User: The target is a YtzC family protein from Bacillaceae.

Target sequence: MKKVSAVAVNCSMYGNGGLEQSKVEVMIVATRESVQQLIEEATIRLSEAENQLKITNRNGFEVDDSYSNSQQRLSEMEDAIKKMMDSANHQQREQLHRLHLRVSQTLNDMILDQI

Starting minibinder: QRNRRRFRFILRRIIRRLESMDKEAAKEFLRRILMKLRRKRENGRFDDDDYILLIMLELIYIVFFA

The two are predicted to dock like this:
Amino acid sequence: MKKVSAVAVNCSMYGNGGLEQSKVEVMIVATRESVQQLIEEATIRLSEAENQLKITNRNGFEVDDSYSNSQQRLSEMEDAIKKMMDSANHQQREQLHRLHLRVSQTLNDMILDQI
Amino acid sequence: QRNRRRFRFILRRIIRRLESMDKEAAKEFLRRILMKLRRKRENGRFDDDDYILLIMLELIYIVFFA
Repeated sequence: MKKVSAVAVNCSMYGNGGLEQSKVEVMIVATRESVQQLIEEATIRLSEAENQLKITNRNGFEVDDSYSNSQQRLSEMEDAIKKMMDSANHQQREQLHRLHLRVSQTLNDMILDQI
Repeated sequence: QRNRRRFRFILRRIIRRLESMDKEAAKEFLRRILMKLRRKRENGRFDDDDYILLIMLELIYIVFFA
């Protein structure tokens, strides 16, 4: 018989799902917004990395800071995707999983290109 | 000396990638790296750093994945 019960009853009384639907919409929008922002940033970093893979006349490894920076930025995104999947719902988790596969493949391709 | 920085940089990145993957994915990725190095040995410019990298990665494969 705590205050939580009284709050839940009040939410139910305001048009039966208007406020509860608003809570769900806010939670979904916030989660969808953060997942969308991550996907957008990952897409940018994937594009940067793919551009580096297309450059044909590299001047040695560590001398090409642009390639290495793209690798590092994309590697950090892989870590962020894994963390986001821990809190994602099933739809978001599948979307993030497909993104993770693309990121992982690109990181592997960047290493294979350096050999 | 430039090749020495290249060798250490590549080796560290390979090890970090292998550590970030599950064991089966890491095994397959390492196999792809070994294949590329062996093809490079047969068909291309294969320097001493490439040789050292090949030997070290073959040892890693045997110890951790075979």

All structures and binding outcomes here are computed, not measured.

As a first step, evaluate how the binder changes R2A, R17F and F29W affect this design.

Model: The variant probably underperforms the start by a wide margin. The binder's R17 forms a salt bridge with target E78, hydrogen-bonds to S104 and N108, and lies against L107 and I111. Phenylalanine, lacking charge and hydrogen-bonding groups, only rests on target S104 and Q105 in a different pose. Binder W29 adds a hydrogen bond to target D109 but leaves I111, and position 2 has no stable contact. Losing the arginine's network is a plausible cause, though not an isolated one.

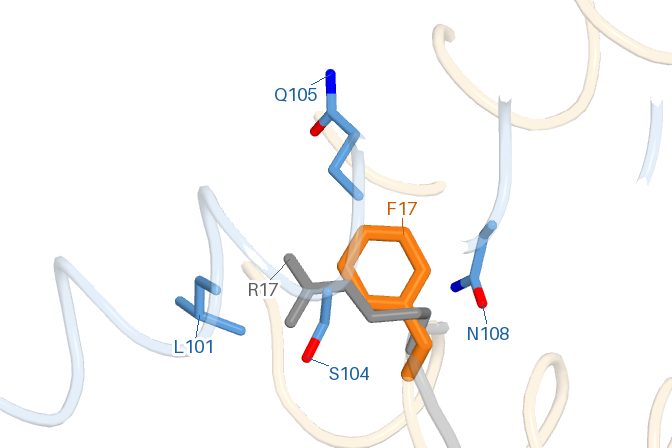
R17F with target L101, S104, Q105 and N108, the old binder overlaid on the new pose; the old side chain is gray, the new one orange and the target's residues blue. These views use one predicted model apiece and draw its polar contacts as dashes; only those that persist from model to model count as bonds in the text.

User: Does the binder bind better with R6H, I10V and R13A?

Model: No, predicted binding is about the same, so the start remains the working design. H6 preserves the hydrogen bond to the target's Q114 backbone, and V10 still meets Q114. A13 loses the bond to target S68, but binder R16 picks up target S75 and D79, which may compensate.

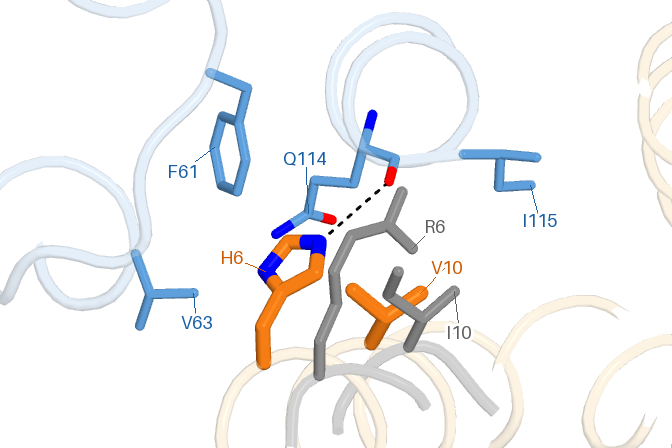
R6H and I10V with target F61, V63, Q114 and I115.

User: If S20F and R32S were made, would binding suffer?

Model: No, it is predicted to hold steady. In a shifted pose, binder position 20 trades a backbone hydrogen bond to target K82 for packing against E78, D79 and K82. Serine at 32 touches target L112 just as arginine does. Neither change is kept.

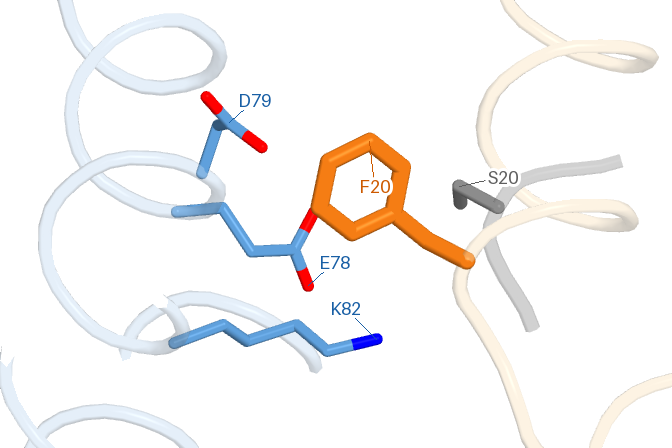
S20F with target E78, D79 and K82.

User: M21I, I33E and K36D would impair recognition of the target. True?

Model: True, predicted recognition is severely impaired. In the working design, I33 and K36 rest against target I115, K36 hydrogen-bonds to the target's L112 backbone, and loop residue M21 grazes target N108. The variant cannot be placed reliably, so its contacts are unknown. Two carboxylates on helix 2 are probably a poor match for this hydrophobic patch.

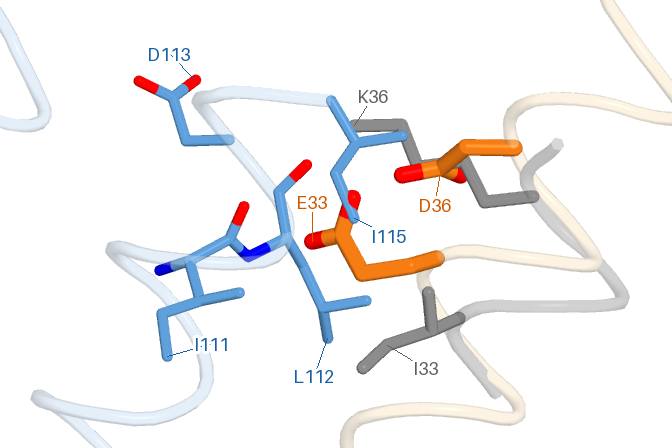
K36D and I33E with target I111, L112, D113 and I115, the variant overlaid on the earlier pose.

User: Would R2P, F9H and R13L be a gain or a loss for binding?

Model: Neither one, by the prediction. Binder position 2 has no stable contact, and position 9 only brushes the target either way. L13 exchanges the arginine's contacts with target S68 and Q71 for hydrophobic contact with I111, apparently an even trade.

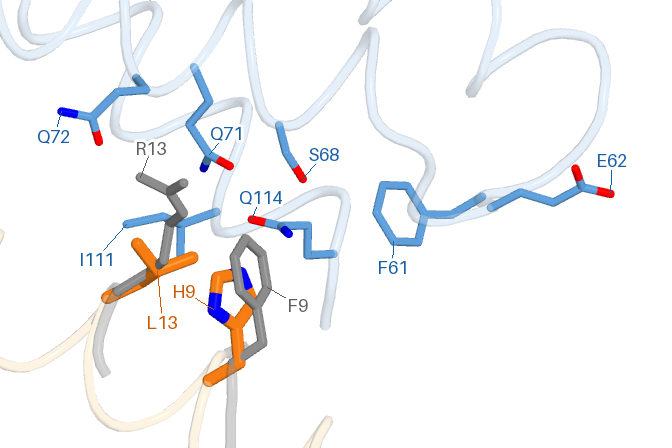
R13L and F9H with target F61, E62, S68, Q71, Q72, I111 and Q114.

User: Does the variant with R13L, R17S and R32M hold on more tightly?

Model: Seemingly not; its modelled grip stays similar. S17 retains only the hydrogen bond to target N108, while L13 meets target Q71 and I111, and M32 stays on target L112. The pose shifts, letting binder R6 pair with target D65 and binder F9 lean on target Q71 and Q72. These additions may offset the loss of most of R17's contacts.

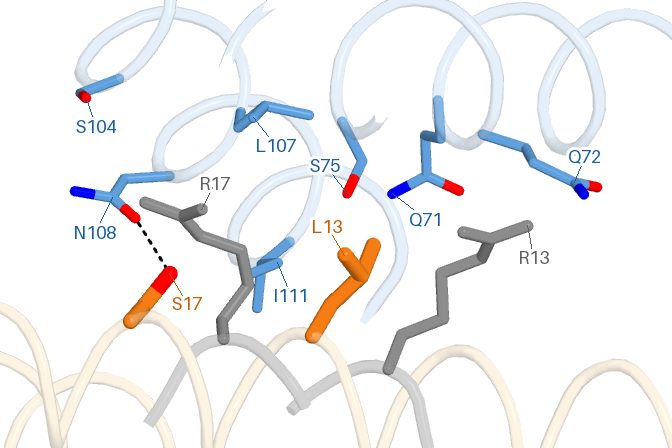
R13L and R17S with target Q71, Q72, S75, S104, L107, N108 and I111.

User: Evaluate R13Q and V33 in place of isoleucine, I33V, against the working design.

Model: This pair probably outperforms it, and both changes are carried forward. Q13 gives up target S68 and Q71 to hydrogen-bond with Q72 and lie against I111, a mixed surface that suits a neutral amide on a short hydrocarbon stem. V33 touches target L112 as well as I115. With the shifted pose, binder R16 also forms a salt bridge with target D79. Neither change can take the credit alone.

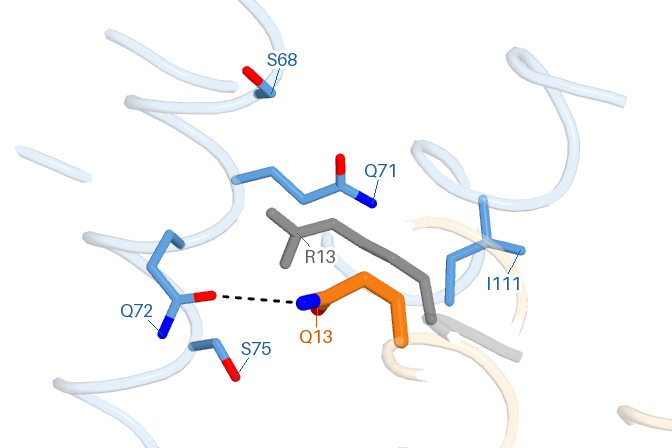
R13Q with target S68, Q71, Q72, S75 and I111.

User: Does the new working design bind better with Q13D, R17K and V33I?

Model: No, it is predicted to bind worse. K17 keeps the arginine's partners, but D13 loses the bond to target Q72 and only skims I111, while I33 loses target L112. Binder F9 also leaves target S68 and Q71. The visible losses lie away from the lysine, although it may contribute.

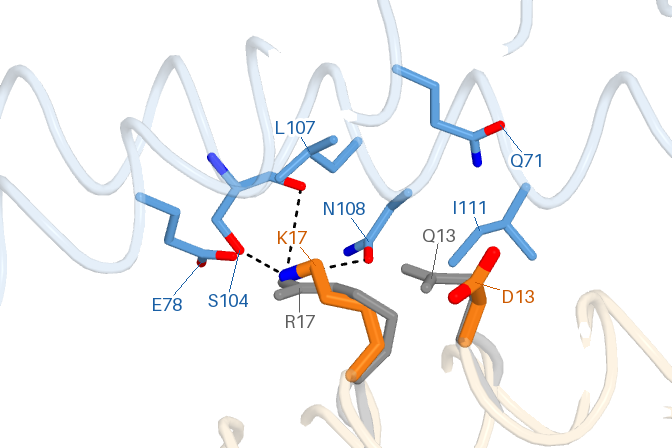
R17K and Q13D with target Q71, E78, S104, L107, N108 and I111, the old binder overlaid on the new pose.

User: If Q13F, R17H and L37V were made, would binding suffer?

Model: Yes, it is expected to suffer. F13 lies along target Q71, Q72 and S75, but its ring cannot replace the amide's hydrogen bond, and it leaves I111. H17 reaches target E78 with a hydrogen bond instead of a salt bridge. V37 keeps target I115, so weaker polar pairing on helix 1 is a reasonable guess at the cause.

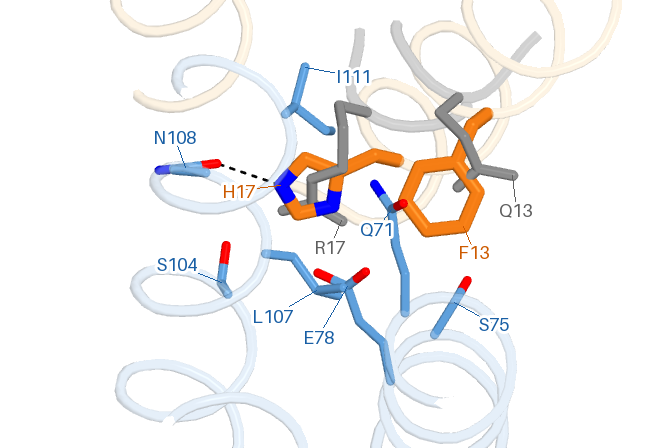
R17H and Q13F with target Q71, S75, E78, S104, L107, N108 and I111.

User: R6Y, I14W and R17V would impair recognition. True?

Model: True, and heavily, according to the prediction. Beforehand, binder R6 touches target V63, binder I14 sits on target I111, and R17 holds its polar network. No dependable pose emerges afterward. Valine cannot make those polar bonds, and tryptophan may be too bulky beside target I111.

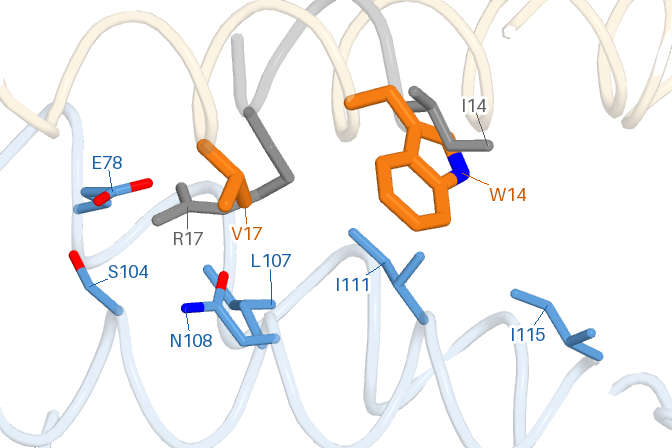
R17V and I14W with target E78, S104, L107, N108, I111 and I115.

User: Would M21L, D49G and I55R be a gain or a loss?

Model: A predicted gain, and all three join the working design. In the binder's loop, M21 rests on target N108, whereas L21 only grazes it and S104. Positions 49 and 55 on helix 3 have no stable target contact before or after, so direct contacts do not explain the gain. It may be indirect: binder Q13 now hydrogen-bonds to target Q71 and Q114, and R17 adds a bond to the target's S104 backbone, although binder F9 and I10 lose some packing.

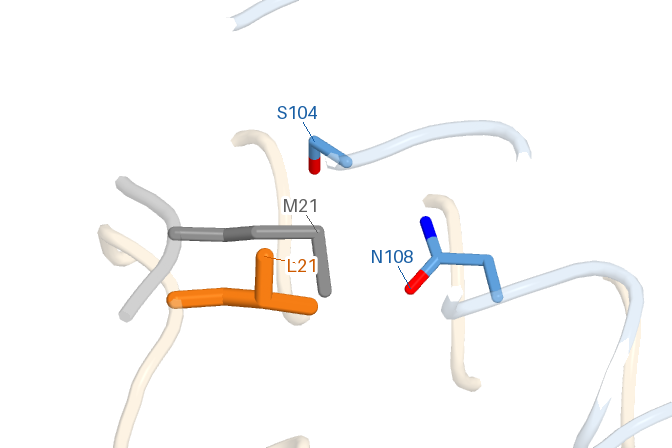
M21L with target S104 and N108.

User: Does the variant with R6E and L21E hold on more tightly?

Model: Seemingly not; its computed grip loosens greatly. E6 loses the bond to the target's Q114 backbone, which fits a carboxylate's inability to donate hydrogen bonds, and E21 makes no lasting contact. The pose shifts, and the bonds that binder Q13 and R17 gain in the previous step disappear.

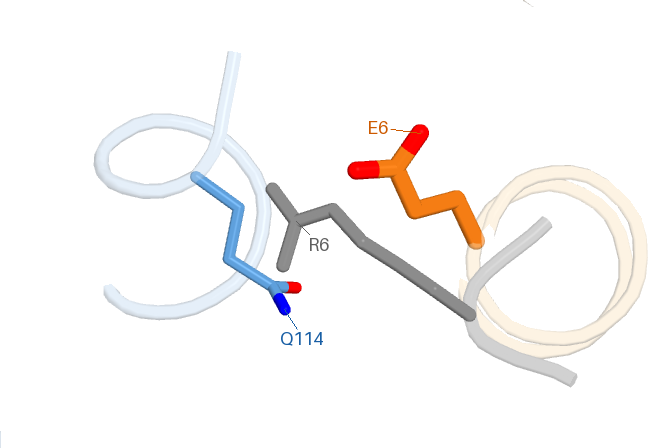
R6E with target Q114, the old binder overlaid on the new pose.

User: Evaluate how R6K and R17S affect the working design.

Model: The variant probably underperforms it badly. K6 hardly reaches target Q114, S17 has no stable partner, and binder Q13 loses its bonds to target Q71 and Q114. R17S is tolerated in the sixth step, where it still bonds to target N108, so its cost seems to depend on the surrounding sequence and pose.

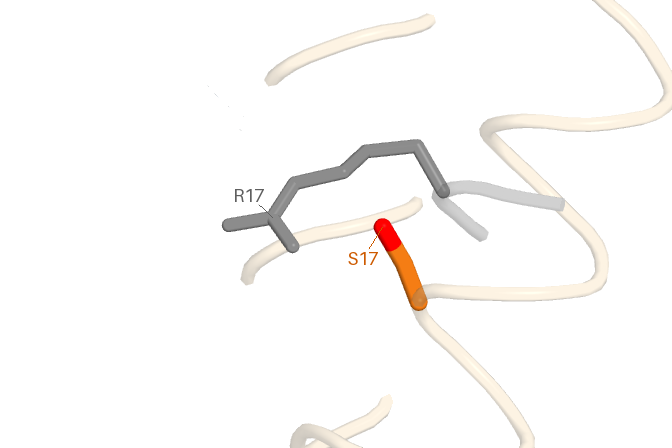
R17S, the old binder overlaid on the new pose, with no target residue near enough to draw.

User: Is binding better with F29Y and K36F?

Model: No, it is predicted to be far worse. Y29 gains a hydrogen bond to the target's N108 backbone but leaves I111. F36 still covers target L112 and I115 but cannot donate the lysine's bond to the L112 backbone. Binder V33 loses both of its contacts, suggesting that the new rings disturb how helix 2 sits.

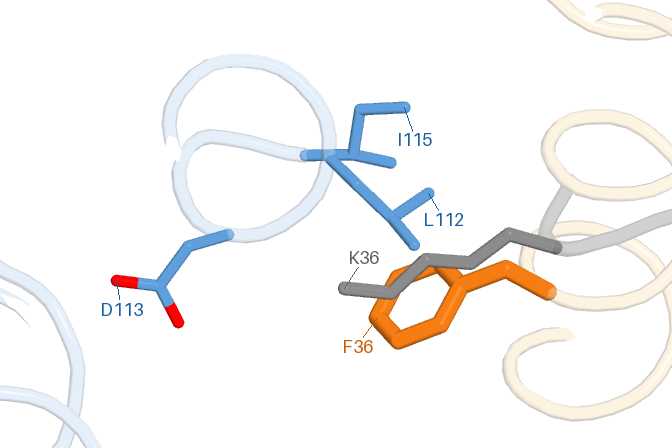
K36F with target L112, D113 and I115.

User: If L21E and F29I were made, would binding suffer?

Model: Yes, predicted binding suffers greatly. I29 keeps target N108 and I111 and adds L112, but E21 has no stable contact, and the shifted pose breaks binder Q13's bonds to target Q71 and Q114. Both variants carrying L21E fare very poorly, which casts suspicion on an acid here without isolating it.

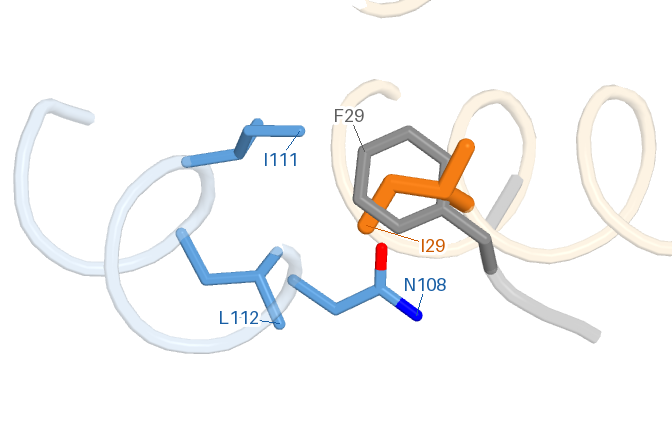
F29I with target N108, I111 and L112.

User: R2H and R17I would impair recognition. True?

Model: True, the predicted impairment is large. I17 touches target N108 and I111 but offers nothing for the salt bridge to E78 or the hydrogen bonds to S104 and N108. Binder Q13's bonds to target Q71 and Q114 also go as the pose moves. Since binder R2 only brushes target E62 to begin with, R17I is the likelier cause.

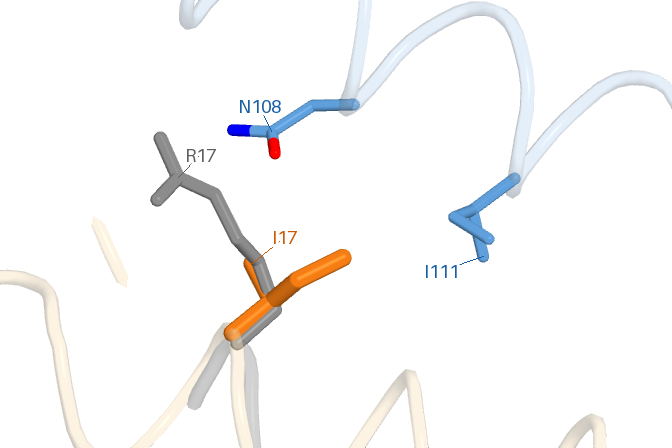
R17I with target N108 and I111, the old binder overlaid on the new pose.

User: Would R17K, F29I and V33I be a gain or a loss?

Model: A loss, by the prediction. K17 preserves the salt bridge and hydrogen bonds but leaves target L107. I29 swaps target I111 for L112, I33 does the reverse, and binder Q13 loses target Q71, I111 and Q114. Even conservative changes, made together, appear able to move the binder out of alignment.

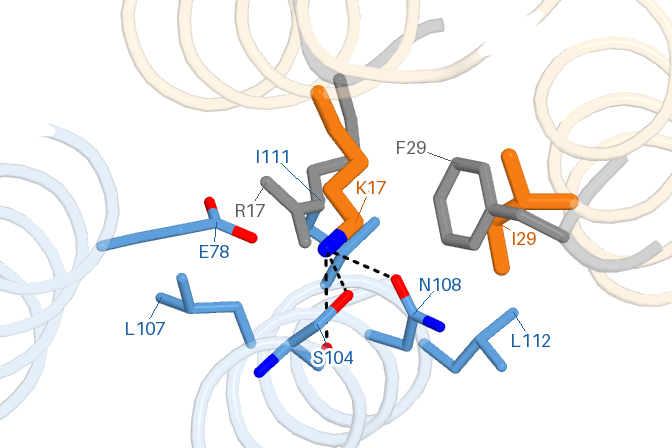
R17K and F29I with target E78, S104, L107, N108, I111 and L112.

User: Does the variant with F9L, R17I and F29I hold on more tightly?

Model: Seemingly not; its modelled grip is much looser. I17 only skims target N108 and I111, and I29 retains just target N108. Binder L9 and R5 find contacts around target S68 and Q72, but these apparently cannot replace the lost networks of binder R17 and Q13.

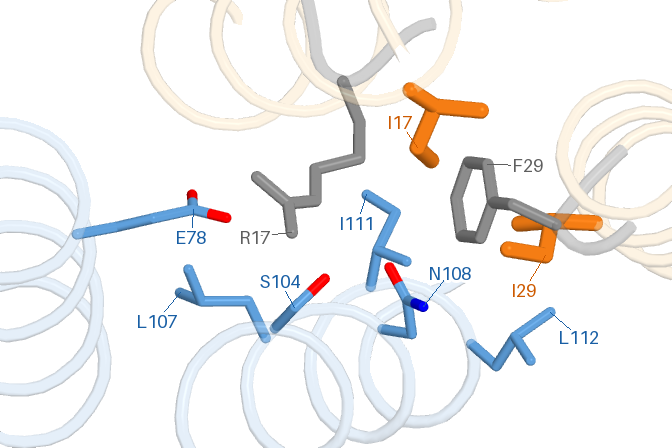
R17I and F29I with target E78, S104, L107, N108, I111 and L112.

User: Evaluate Q1S and R4I against the working design.

Model: The variant probably matches it, and is not kept. Neither N-terminal position holds a steady target contact before or after, and a new touch between binder F9 and target F61 brings no evident benefit.

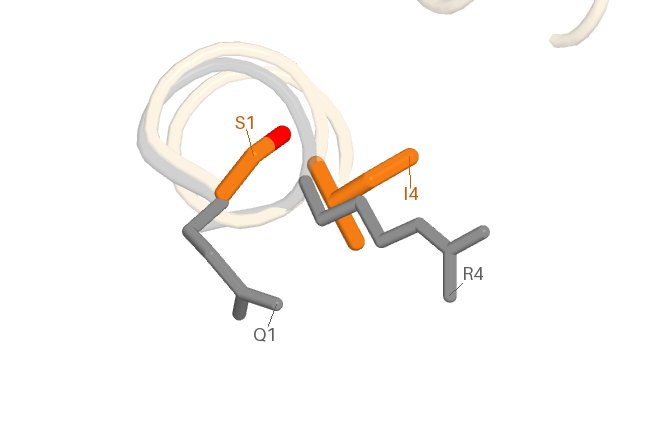
Q1S and R4I, with no target residue near enough to draw.

User: Which design is best overall, and what does this target want from a binder?

Model: The best carries R13Q, M21L, I33V, D49G and I55R. Its interface is confidently modelled, and it is predicted to bind better than the start.

Final sequence: QRNRRRFRFILRQIIRRLESLDKEAAKEFLRRVLMKLRRKRENGRFDDGDYILLRMLELIYIVFFA

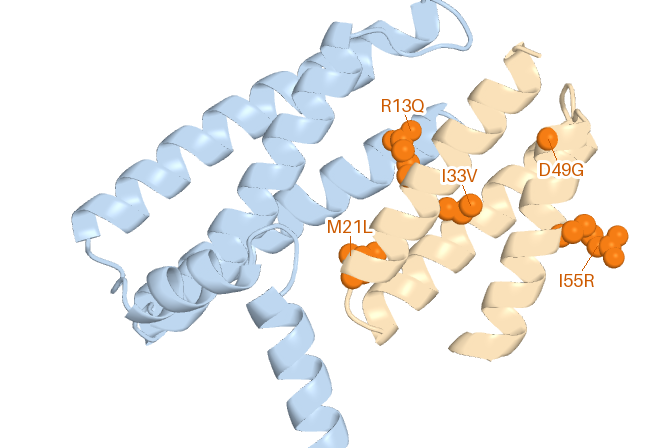
The whole final complex, with the target pale blue, the binder pale orange and the side chains that differ from the start as orange spheres.

On helix 1, the predictions favor a long, positive side chain at 17. Arginine there pairs with target E78, hydrogen-bonds to S104 and N108, and lies over L107 and I111. Lysine reproduces most of this, but appears only in variants that fare worse. Glutamine suits 13, linking target Q71 and Q114 while touching I111, and position 6 seems to want a donor that reaches the target's Q114 backbone. Binder S20 adds a backbone bond to target K82 that appears dispensable.

On helix 2, they favor hydrophobic F29, V33 and L37 over target I111, L112 and I115. Binder K36 bonds to the target's L112 backbone, and binder R32 pairs with target D109, although position 32 tolerates changes in the starting design.

The predictions argue against acids at binder positions 6, 21, 33 and 36, hydrophobic replacements at 17, and new or larger aromatic rings at 14, 29 and 36. Because every step combines changes, these are inferred tendencies rather than isolated effects.